A binder for this site on an IPExxxVDY family protein from Elizabethkingia has to cover exposed aliphatic and aromatic side chains while accommodating the lysines and glutamates beside them. Burying the first group is favorable, but taking water from the second is costly unless a polar partner replaces it.

Target sequence: MNNIRINVISRIASDKNFFLDLLYAVDFLRREKKIDIKLNFIGAVYNYIIFDTLKRFTMVSGIEDLVSFTERSIPISEINKSDNDYYLNFSIGDFIGYSGIEATKKGFKTLFYNVDFEYNKKQYDSIVFLSGYKEFIEVLILLNEDKNKIDELIRLENKELVDQIFLDKETEIKLLSLI

The starting design is a 77-residue minibinder: GRFDPKERQLQLLELLESGAAKVRKIAQDGDIHTFHVEANGHSVTVSVDLDAREDPQIRNFKMTDAILDAVLDLLAQ

Backbone model:
């Protein structure tokens, strides 16, 4: 048993419907595949109707033991991480998200859940860019089957992303000197 | 819009090096940094929240991204 834990940094707010997708995925994996995935929601509660709905889902589905809520903001640098911890970045539009990039730089194995970004994803045959619920389920099944292989692929793609995004040190220093 | 932080930072660098835009820091109150931005004969003040606990390269990108937005807005006038 790999004790896989997915850490999600997001406010619990009314414009965020992906929370239920994640809960349904965890429930499905336990019921249908006998795979236990822990889900840790890190963020303040901005909408208690949404929060109560999520908690009620975990109770009715019998997955309260797999799901936790911090109910407060915690910086990524303060989140305890292990070899079983993954960071799930969620973005809407074509924005990849600064928090996912920061998580990657901090050494998290990072996945990017990007339901609305179909054309951004088309350029990559990727294990880390998940266009939706089906791909999220699939990567978790693969992790349960062969964690070491999938972790190697995740780390490689995470490194490639960071290397593509940031300026080299000398160019960055030059830019900053003009500000 | 497309997310390409390297391309945006290079665009700002070109604008500053050529003299098409000028920027100077004019204030800081805690995490709020304020810049004077000039381009196309116009100017504006930009304030950016740069969390000291955040990764330095992410903070630098947020700062330069906000400055570039202001520069492009002024150039469009």

The binder's first helix lies along target I165, L167, K174 and L175, while its second reaches target Y98, E102 and F166. All structures and binding effects here are computational estimates that only experiments could confirm.

## Variant 1: positions 35 and 61

Combining F35→V with F61→Y leaves predicted binding essentially unchanged. In the binder's second strand, V35 gives up the contact with target I179, which binder V23 and K25 pick up, perhaps compensating. Y61, in the second helix, meets target Y98 just as phenylalanine does. The starting design remains the current lead.

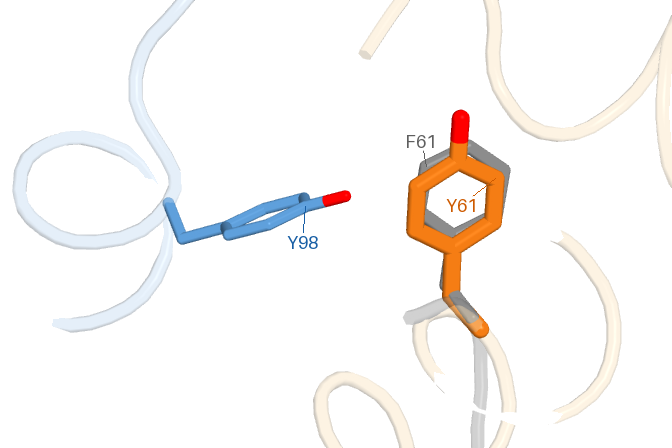
F61→Y beside target Y98, with the old side chain gray, the new one orange and the target blue. Only one of the repeated predictions is pictured each time, with dashes for its possible hydrogen bonds; the text goes by what most predictions agree on, which may be fewer bonds.

## Variant 2: positions 6 and 61

K6→Y together with F61→M is predicted to strengthen binding, and this variant becomes the current lead. In the first helix, Y6 trades lysine's hydrogen bonds to the target backbone for contact along target Q164 through L167. M61 keeps target Y98 and adds I165 and F166, while binder D65 gains a hydrogen bond to that tyrosine. Broader nonpolar coverage may explain the gain, though neither substitution can be credited alone.

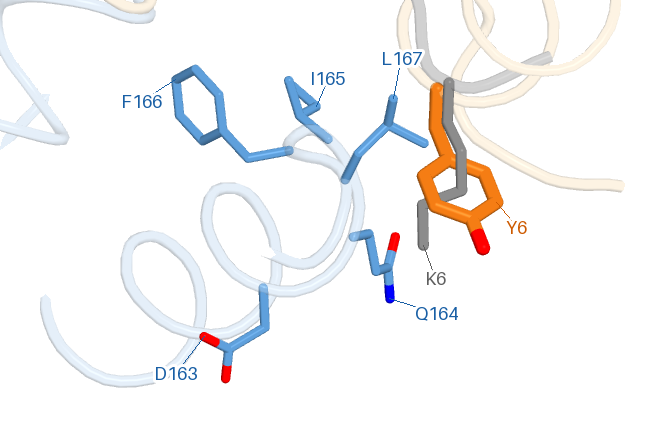
K6→Y with target residues D163 through L167.

## Variant 3: position 14

E14→D makes no appreciable difference to the score. Neither acid holds a steady target contact from this first-helix position, and the charge is conserved. The current lead stands.

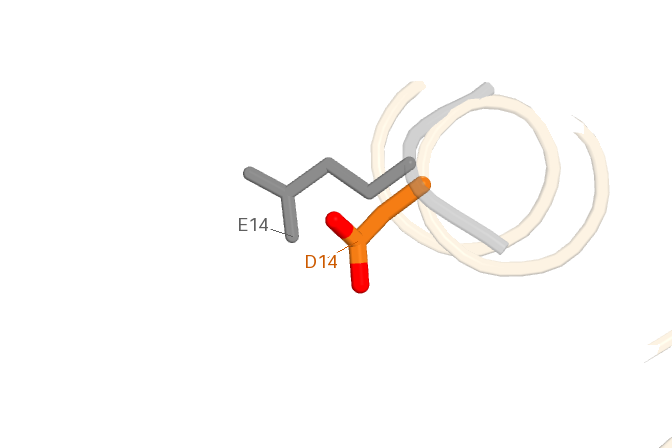
E14→D, with no target residue near enough to draw.

## Variant 4: positions 61 and 63

The second-helix pair M61→F and M63→A is inferior by the score and is dropped. F61 retains target Y98 but loses I165 and F166, and A63 no longer reaches target I179. Flexible methionine may fit between the target's side chains better than a rigid ring, but the truncation at 63 could also be responsible.

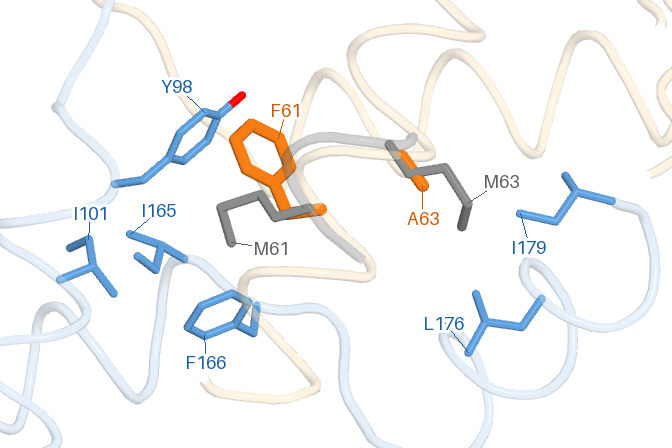
M61→F and M63→A with target Y98, I165, F166 and I179.

## Variant 5: positions 58 and 65

With I58→Y and D65→S, both in the second helix, predicted binding weakens sharply, so the current lead is kept. Y58 gains target Y98 and retains E102 but leaves I101 and F166. S65 only grazes target Y98, losing the aspartate's hydrogen bond. A poorly fitting ring, the missing bond or both could account for the decline.

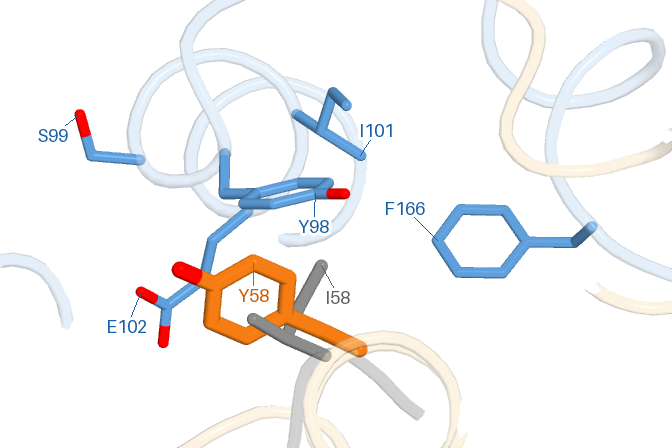
I58→Y among target Y98, I101, E102 and F166.

## Variant 6: position 35

F35→W scores about level with the current lead and is not adopted. Tryptophan touches target I179 as phenylalanine does, and its larger ring finds no further partner. Together with the earlier valine, this suggests that size matters little here.

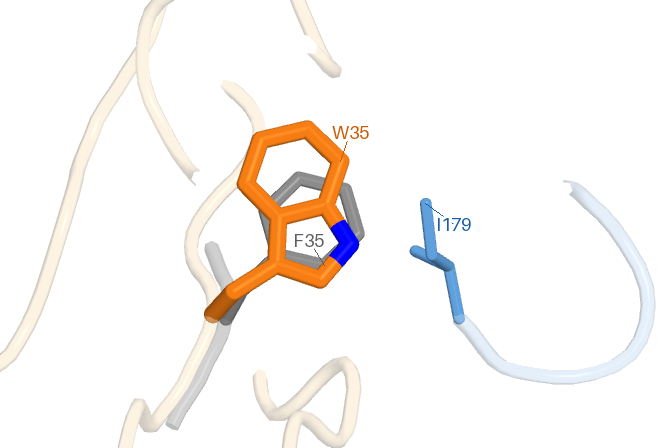
F35→W next to target I179.

## Variant 7: position 58

On its own, I58→W is predicted to weaken binding and is discarded. The indole meets target Y98 and I101 but loses E102 and F166, and nearby binder D55 loses its backbone hydrogen bond to target E102. Both aromatics tried here forfeit target F166, suggesting that a bulky ring cannot settle where isoleucine sits.

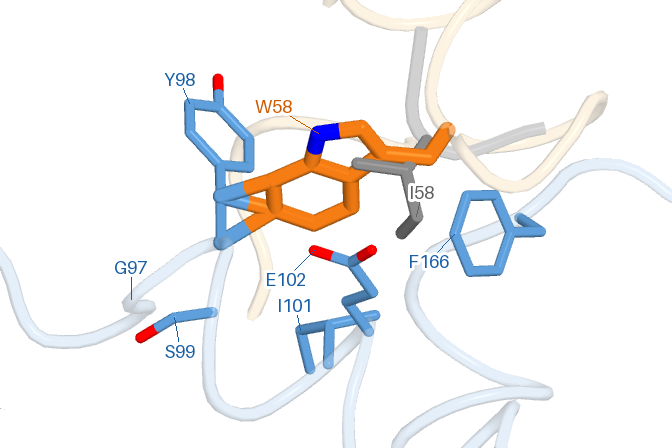
I58→W among target Y98, I101, E102 and F166.

## Variant 8: position 53

R53→L, in the loop before the second helix, is superior by the score and gives a new current lead. Arginine touches target P75, whereas leucine lies against target Y98, a suitable partner for a nonpolar side chain. Binder E54 also escapes a like-charge encounter with target E102, forming a backbone hydrogen bond to it and another hydrogen bond to target S77. This loop rearrangement may contribute, despite the loss of binder D55's salt bridge with target K106.

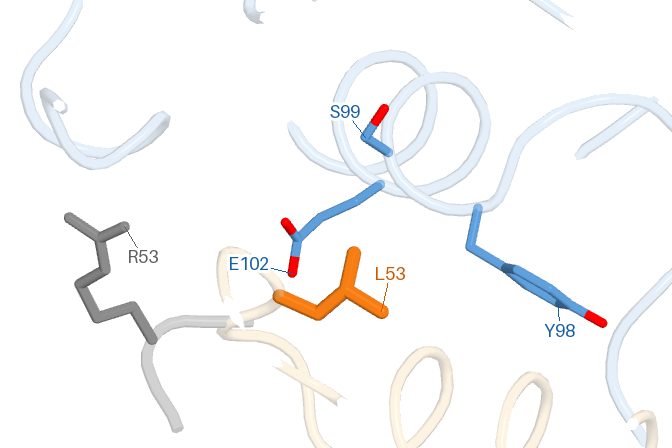
R53→L near target Y98, S99 and E102, with the old binder superimposed on the new pose.

## Variant 9: position 9

Q9→V is far inferior by the score and is not carried forward. From the first helix, glutamine spans target L167 and L175, but valine reaches only L175. Binder Y6, L10 and I67 also lose target I165, L167 and I179, respectively. The short, β-branched side chain probably leaves a gap and unsettles the helix.

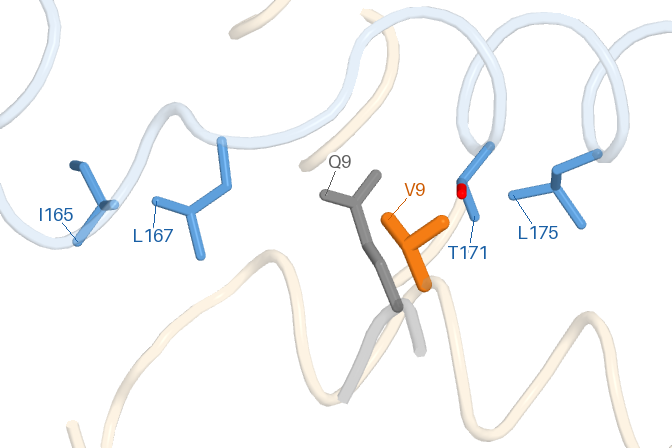
Q9→V with target I165, L167, T171 and L175.

## Variant 10: position 9

Predicted binding holds steady with Q9→M, and the current lead keeps glutamine. Methionine spans the same target leucines, L167 and L175. Read alongside valine, this implies that the position needs an unbranched side chain with reach more than it needs an amide.

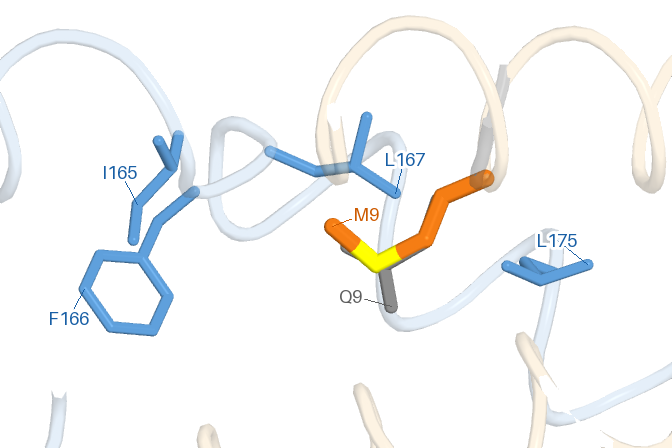
Q9→M with target I165, F166, L167 and L175.

## Variant 11: position 54

The loop substitution E54→Y is neither superior nor inferior by the score, so glutamate stays. Tyrosine surrenders the hydrogen bond to target S77, rests against target P75 and E102, and preserves the backbone hydrogen bond to E102. The new contacts may offset the lost bond.

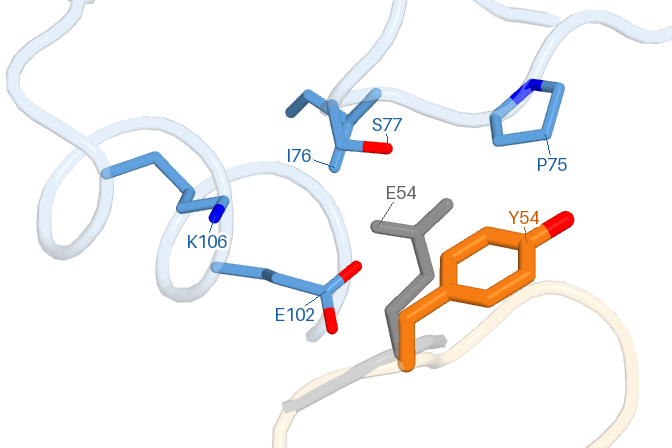
E54→Y near target P75, S77 and E102.

## Variant 12: position 10

L10→V has little effect on predicted binding, and the current lead is unchanged. Leucine contacts target L167, which the shorter valine merely brushes. This contact appears peripheral, since valine is tolerated here but not one residue earlier in the helix.

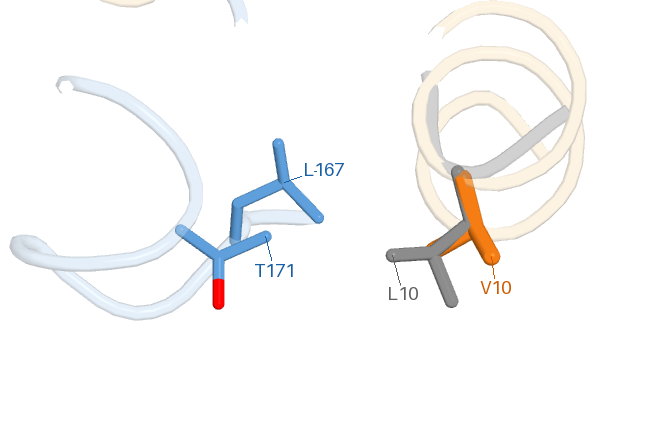
L10→V beside target L167 and T171.

## Variant 13: positions 6 and 12

Y6→L with L12→I roughly ties the current lead by the score, and neither is retained. L6 keeps target I165 and L167 and adds Q164, but loses F166 and the backbone hydrogen bond to I165. I12 preserves the contact with target L175. At least in this pairing, position 6 does not seem to need an aromatic ring.

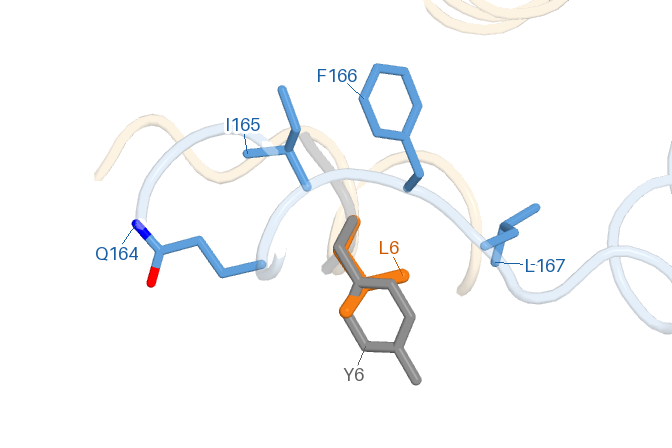
Y6→L along target Q164 through L167.

## Variant 14: position 3

F3→Y, in the binder's N-terminal loop, is predicted to bind about as well as the current lead, which stays in place. The ring remains on target I96 and exchanges target F129 for Y119. The added hydroxyl gains no hydrogen bond to the target.

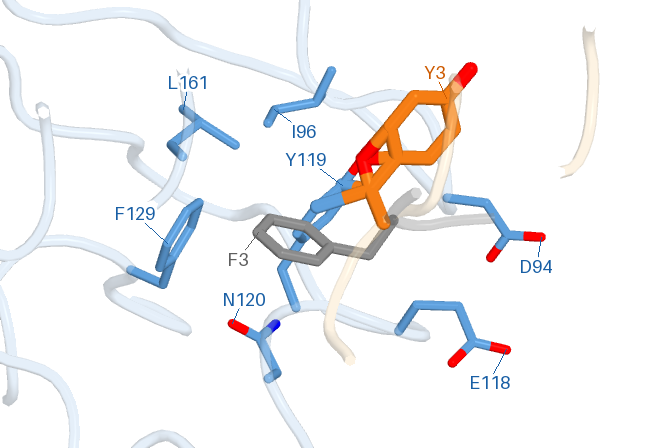
F3→Y with target I96, Y119 and F129.

## Variant 15: position 58

I58→V is predicted to strengthen binding and is adopted. Valine keeps target Y98, E102 and F166 while releasing I101. The contacts alone do not explain the gain, but relief of crowding would fit the poorer results with tyrosine and tryptophan.

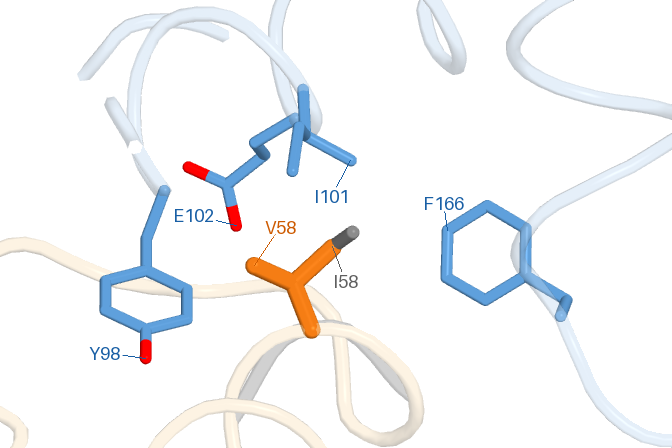
I58→V among target Y98, I101, E102 and F166.

## What the site asks of a binder

The best design overall carries K6→Y, R53→L, I58→V and F61→M. It is far superior to the start by the score, and its interface is predicted with confidence.

Final sequence: GRFDPYERQLQLLELLESGAAKVRKIAQDGDIHTFHVEANGHSVTVSVDLDALEDPQVRNMKMTDAILDAVLDLLAQ

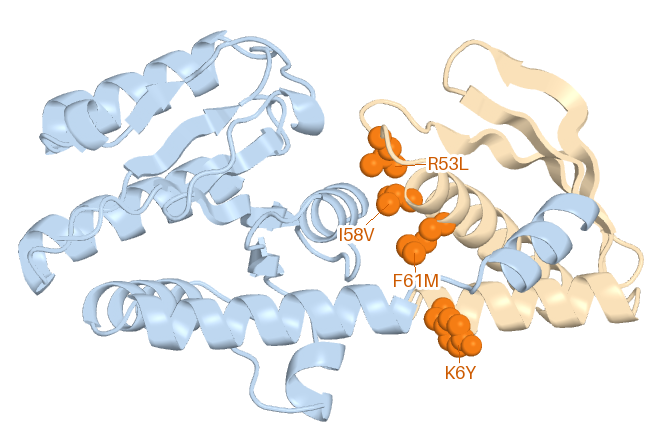
The final complex, with the target pale blue, the binder pale orange and side chains that differ from the start as orange spheres.

The predictions favor compact or flexible nonpolar side chains around target Y98 and F166: leucine at binder position 53, valine at 58 and, on evidence from paired substitutions only, methionine at 61. Along the first helix, they favor glutamine or methionine at 9 to span target L167 and L175, and accept tyrosine or leucine at 6 against target I165 and L167. Binder positions 3, 10, 14, 35 and 54 tolerate the alternatives tried.

Polar contacts complete the modelled interface. Binder E17 and D55 form salt bridges with target K174 and K105, and binder N60 and D65 hydrogen-bond to target E172 and Y98, although none is tested in isolation. The predictions argue most clearly against a bulky aromatic at 58 and a short, branched side chain at 9.